Designing a minibinder for a Sphingomonas UrcA family protein

Target sequence: MILLALAIQAVTPAPAPESDIVVIGRKLDAWRSKLTSEKGRVTCVTKVSTGDAEIDAIGCTVMTECFPKSRSAFEATTAKGLSRGERKRLMTVAEQAMLACVMPRRDELVGDLVARRRAVEGRGA

Starting binder: SLEEELEEVKRQMDEIMRNNPRIEFLDYTASDDEIDFEIAIRESSEPYYELLERYFEIKEKIKQ

All structures and outcomes here come from computation, so the labels reflect predicted interfaces and not measured affinities.

1. What does Y49H do in the binder's second helix? Prediction: the effect is neutral, so the starting design remains the template, the best design so far. Like tyrosine, histidine lies against target V22 and G25 and hydrogen-bonds to target D29. The bonds to target R106 and the G25 backbone disappear, which suggests they are dispensable.

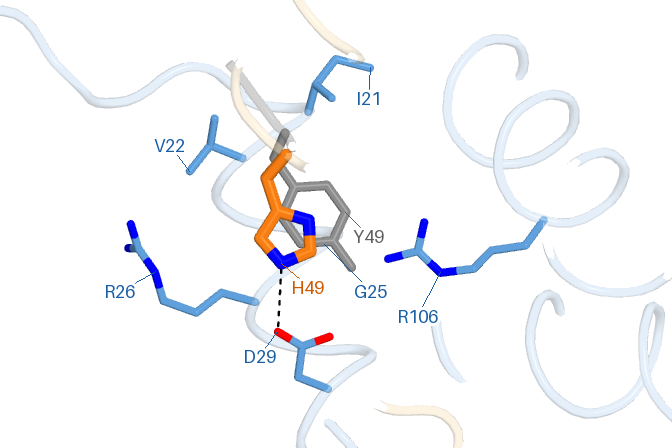
Y49H near target V22, G25, D29 and R106, with the old side chain gray, the new one orange and target residues blue. The close-ups each come from a single predicted structure, whose polar contacts are dashed; only those that persist from model to model count as bonds in the text.

2. How does P21Y/E53A, in a loop and the second helix, compare? Prediction: it boosts binding and becomes the template. Proline had no lasting contact, whereas tyrosine reaches hydrophobic target L99 and M103. Alanine keeps touching target I21, giving up a salt bridge to target R118 but also a like-charge encounter with target D20. Either the added packing or the relieved repulsion could account for the gain.

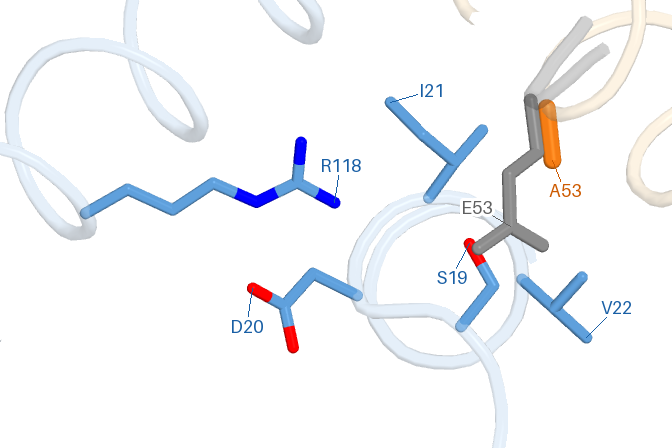
E53A with target D20, I21 and R118.

3. What follows from E24L/F25Y/Y28A, in the first strand and the next loop? Prediction: the effect is neutral, and the template stays. Position 24 makes no stable contact either way. Y25 keeps target M91 but loses target F74, and A28 cannot hydrogen-bond to target T77 as tyrosine did. These losses seem tolerable, though a new bond from binder S44 to target D29 may compensate.

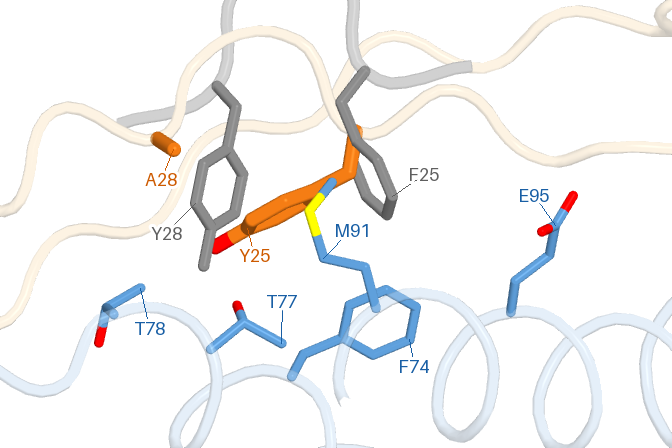
F25Y and Y28A with target F74, T77 and M91.

4. Does F25L/A30E, in the first two strands, alter binding? Prediction: it makes little difference and is not kept. Leucine holds target M91 but not F74, and glutamate loses alanine's contact with target T78. Binder F37 and Y28 pick up target F74 and T78 respectively, so neighbors may be covering the vacated surface.

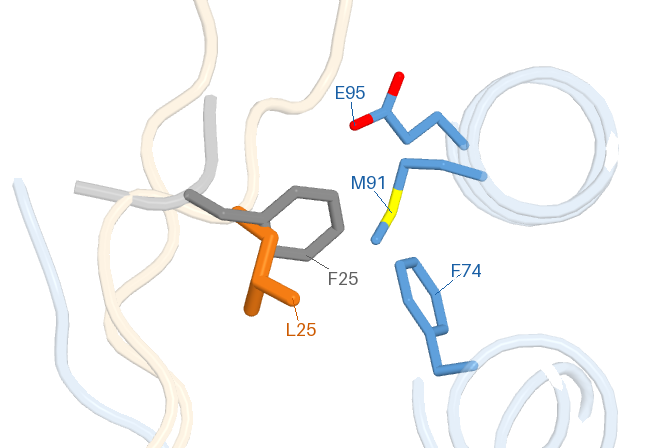
F25L with target F74 and M91.

5. What about Y21D/F37Y, in a loop and the third strand? Prediction: the effect is strongly negative, and the mutant is dropped. Short, charged aspartate only grazes target L99 and M103, a greasy patch that tyrosine covered. Y37 retains the backbone pairing with target L35 and the contact with F67, but its side chain trades L35 for F74. Lost packing at 21 and a hydroxyl among hydrophobic residues at 37 could both contribute.

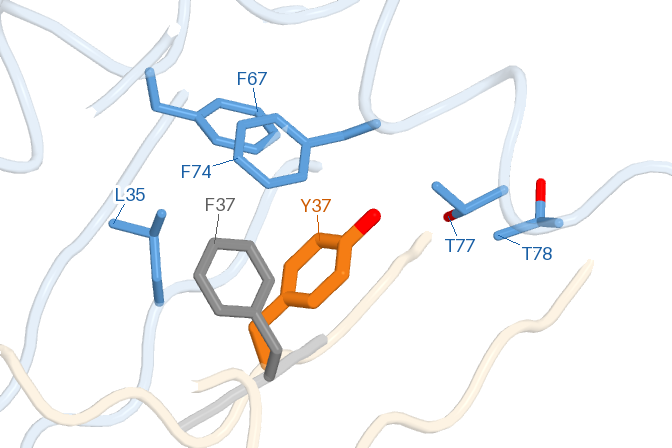
F37Y with target L35, F67 and F74.

6. How does the third strand take E34M/E43D? Prediction: binding is essentially unchanged, as is the template. E34 only brushed target T36 and S37, while methionine rests against target E38. D43 comes near the like charge of target D29, where glutamate had no regular partner. The changes may cancel, or both may be minor.

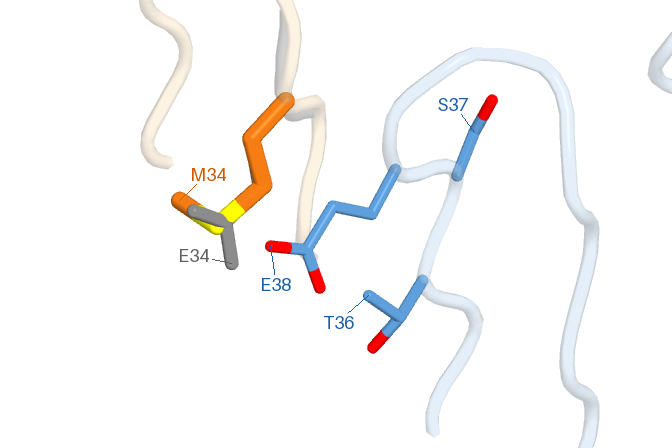
E34M with target T36, S37 and E38.

7. What happens with the larger rings of A40F/Y49W, in the third strand and second helix? Prediction: the effect is neutral, and neither is adopted. F40 lies against target R32, which alanine scarcely reached. W49 preserves the contacts with target V22 and G25 and the hydrogen bond to D29, while leaning on R106 instead of bonding to it. The extra bulk fits without evident benefit.

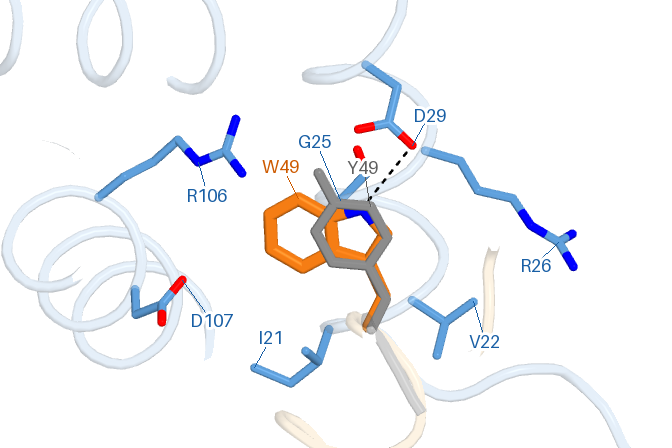
Y49W with target V22, G25, D29 and R106.

8. Does replacing glutamates of the third strand and second helix, in E38H/E46P, matter? Prediction: hardly, so the template stands. H38 still touches target K47 but loses the salt bridge to it. P46 gives up a salt bridge to target R26 and also escapes the like charge of target E18. Exposed salt bridges compete with water, which may explain the small cost.

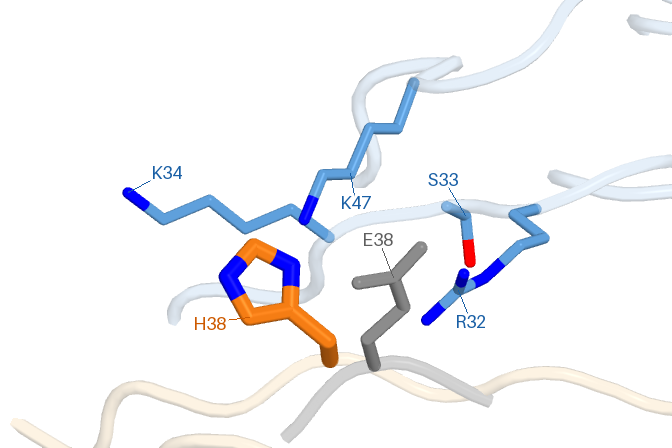
E38H with target S33 and K47.

9. What is the effect of M13N/R22K, in the first helix and first strand? Prediction: it is negative, and the mutant is discarded. M13 only skimmed target D107, and asparagine has no consistent partner. Lysine, like arginine, grazes target L99, and also E95. Such faint contacts explain little, although binder Y21 losing target L99 hints at an indirect cost.

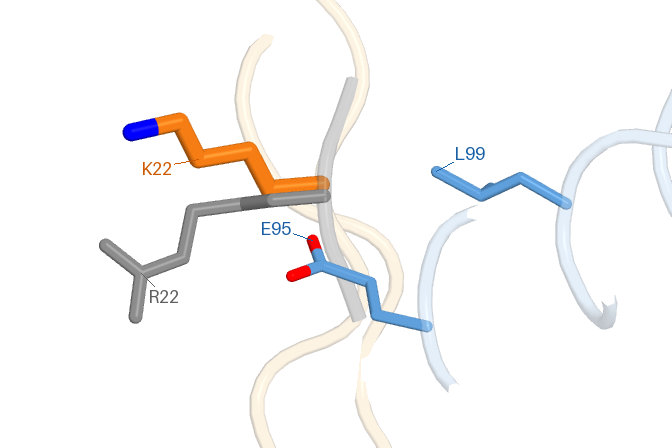
R22K with target E95 and L99.

10. How does the loop replacement Y28W fare? Prediction: its effect is neutral, and tyrosine stays. Tryptophan exchanges the hydrogen bond to target T77 for packing against target T78 and M91. Together with the alanine in mutant 3, this suggests a permissive position.

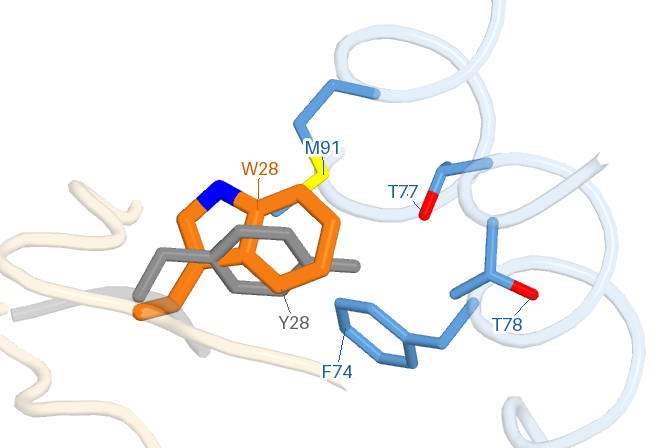
Y28W with target T77, T78 and M91.

11. What does I23L/F37Y/L52M do across two strands and the second helix? Prediction: it diminishes binding and is set aside. L23 adds target E95 to isoleucine's contacts with M98 and L99, and M52 adds target V110 to leucine's I21 and D107. Y37 keeps its backbone pairing but again loses side-chain contact with target L35. That makes F37Y a suspect, though it is not tested alone.

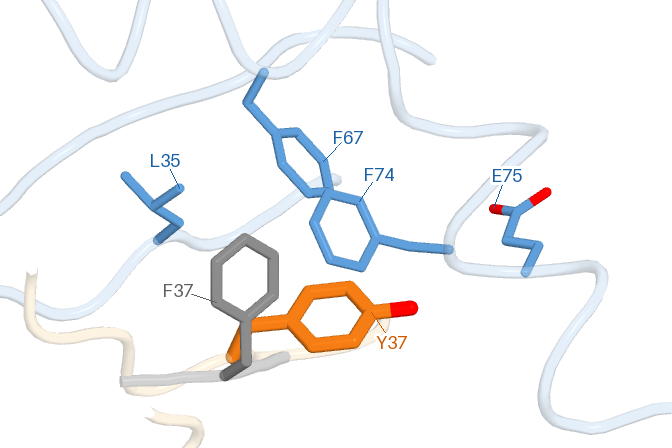
F37Y with target L35 and F67.

12. And F25Y/I35L/F37Y, in the first and third strands? Prediction: the effect is negative, so the template is retained. Y25 leaves target F74 and M91, while L35 of the binder stays paired with target S37 but shifts from F74 to E75. The Y37 side chain once more leaves target L35. All mutants carrying F37Y fare worse, consistent with a polar-tipped ring suiting this hydrophobic site poorly.

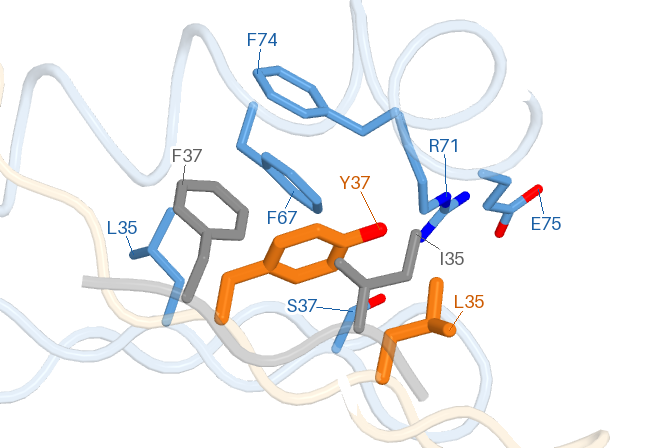
F37Y and I35L with target L35, S37, F67, F74 and E75.

13. How does E38D/Y49H/F56H, in the third strand and second helix, compare? Prediction: the effect is positive, and this is the new template. D38 keeps the salt bridge to target K47 and adds another to target R32. H56 retains phenylalanine's contacts with target I21 and G111 while hydrogen-bonding to the D107 backbone. H49 behaves as in mutant 1, where it was neutral, so the new polar contacts at 38 and 56 are the likelier source of the gain.

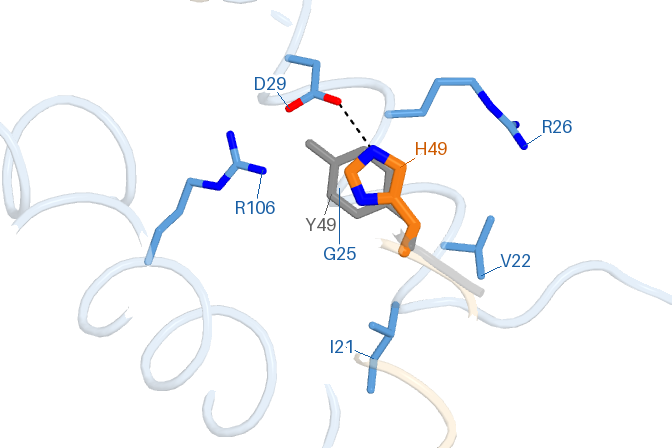
Y49H with target V22, G25, D29 and R106.

14. What comes of I23K/L26A in the first strand? Prediction: binding diminishes, and neither replacement is kept. Isoleucine nestled among target M63, E95, M98 and L99, whereas lysine touches only L99. Alanine removes just a glancing contact with target R32. A charge in the largely hydrophobic site at 23 is the more probable cause.

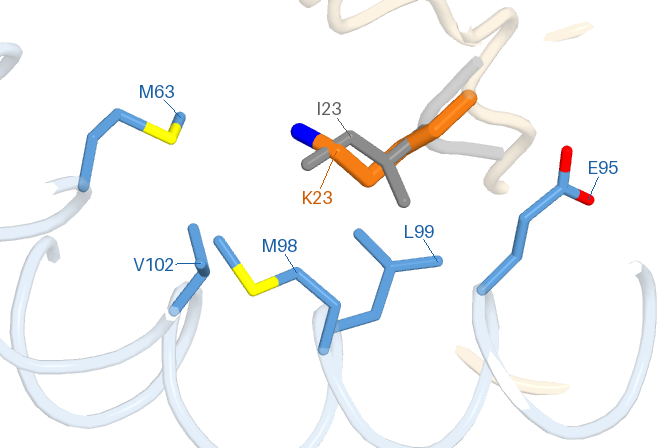
I23K with target M63, E95, M98 and L99.

15. Does I35K/E50H, in the third strand and second helix, shift the outcome? Prediction: the effect is neutral, and the template holds. Lysine loses isoleucine's backbone pairing with target S37, while histidine settles against target V22, which glutamate only brushed. The gain may offset the loss, or pairing near the strand's end may matter little.

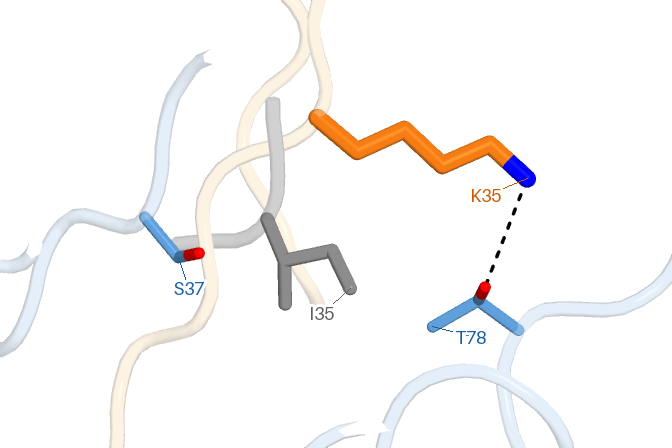
I35K with target S37 and T78.

16. What does I23L do alone in the first strand? Prediction: it boosts binding and joins the template. Leucine keeps target E95, M98 and L99, loses M63, and forms a backbone hydrogen bond to E95 as binder F25 loses its own. Binder F37 also gains target F74. Leucine's different branching may seat the strands better, and the loss in mutant 11 probably arose from the accompanying replacements.

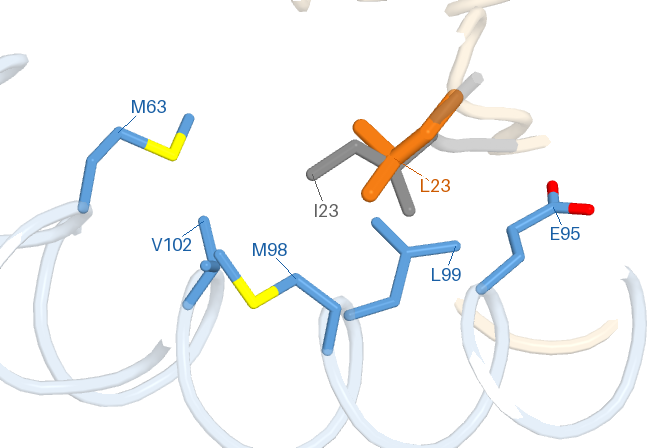
I23L with target M63, E95, M98 and L99.

17. How does the second helix respond to H49E? Prediction: the effect is negative, so histidine stays. Glutamate still touches target V22 and G25 and gains a salt bridge to R106, but loses R26 and the hydrogen bond to D29. Binder Y21 loses its bond to target D29 too. Tyrosine, tryptophan and histidine can all donate to that carboxylate, so the site seems to prefer a donor ring over another acid.

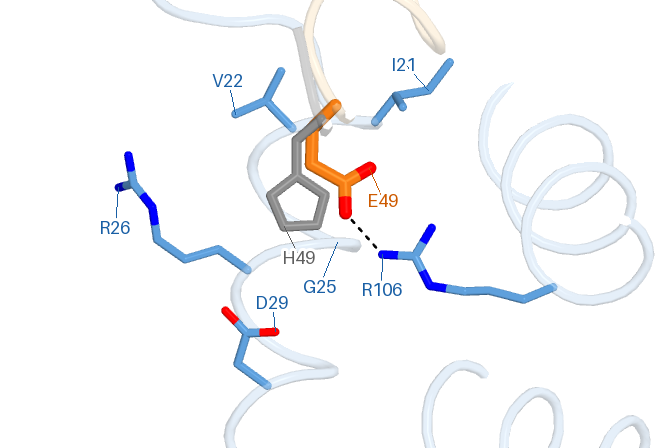
H49E with target V22, G25, R26, D29 and R106.

18. What results from the smaller third-strand side chains of F37A/I39V? Prediction: the effect is positive, and both enter the template. Backbone pairing with target L35 and S33 persists. Alanine gives up phenylalanine's packing with target L35, F67 and F74, but binder F25 now reaches L35 and F67, and V39 touches target L35 as well as M63. The freed space may let the binder settle closer, though neither replacement is isolated. Losing the ring's contact with target L35 therefore seems insufficient to explain the F37Y mutants, where bulk or polarity may matter more.

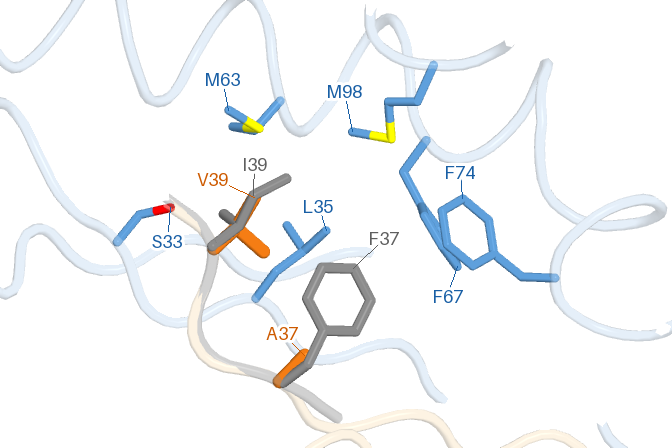
F37A and I39V with target S33, L35, M63, F67 and F74.

19. What does L23F/I35Q do in the first and third strands? Prediction: it diminishes binding and is not adopted. Leucine touched target L99 and V102, while phenylalanine spreads over M63, E95, M98 and L99, losing V102. Glutamine keeps the pairing with target S37 but swaps packing against F67 for a hydrogen bond to E75. Crowding at 23 or lost hydrophobic contact at 35 could be responsible.

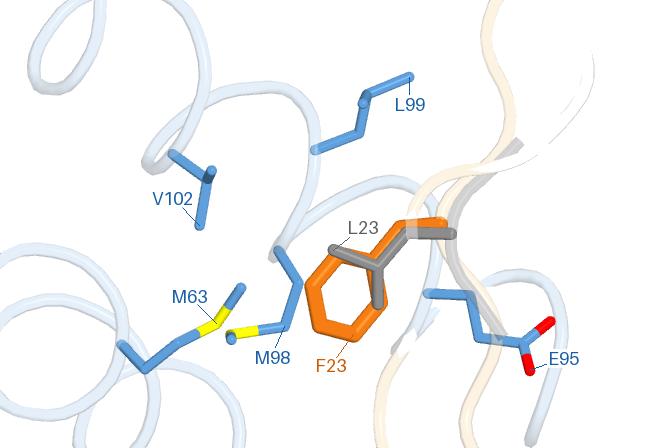
L23F with target M63, E95, M98, L99 and V102.

The best design overall is mutant 18, which carries P21Y/I23L/F37A/E38D/I39V/Y49H/E53A/F56H and is predicted to bind far better than the start.

Final binder: SLEEELEEVKRQMDEIMRNNYRLEFLDYTASDDEIDADVAIRESSEPYHELLARYHEIKEKIKQ

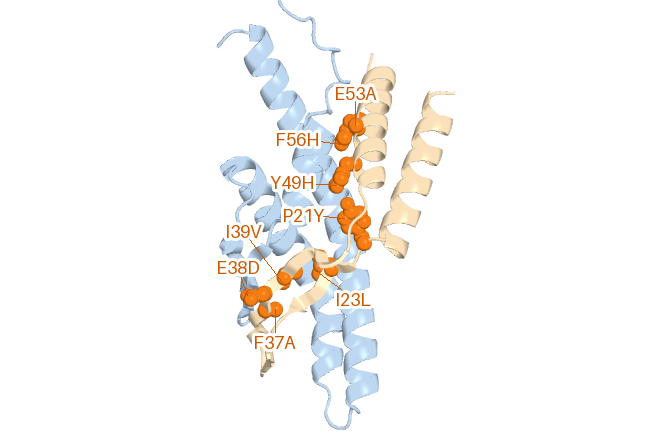
The final complex, with the target pale blue, the binder pale orange and side chains that differ from the start as orange spheres.

The predictions favor a binder whose third strand pairs, through positions 35, 37 and 39, with target S37, L35 and S33. Small hydrophobic side chains at 37 and 39 do well together, with binder F25 covering target L35, F67, F74, M91 and M98. Aspartate at 38 complements target R32, K34 and K47. The target's helical patch around L99, V102 and M103 favors tyrosine at 21 and leucine at 23, supported by binder M17.

Along the binder's second helix, position 49 favors a ring that donates a hydrogen bond to target D29. Binder Y48 bonds to target D107, and L52, A53 and H56 cover target I21, with H56 also bonding to the D107 backbone. Positions 28, 34, 40 and 46 appear tolerant.

The predictions argue against glutamate at 49 and, less directly because they appear only in combinations, aspartate at 21, lysine or phenylalanine at 23, tyrosine at 37 and the pair M13N/R22K. A good fit appears to count for more here than larger side chains or added contacts.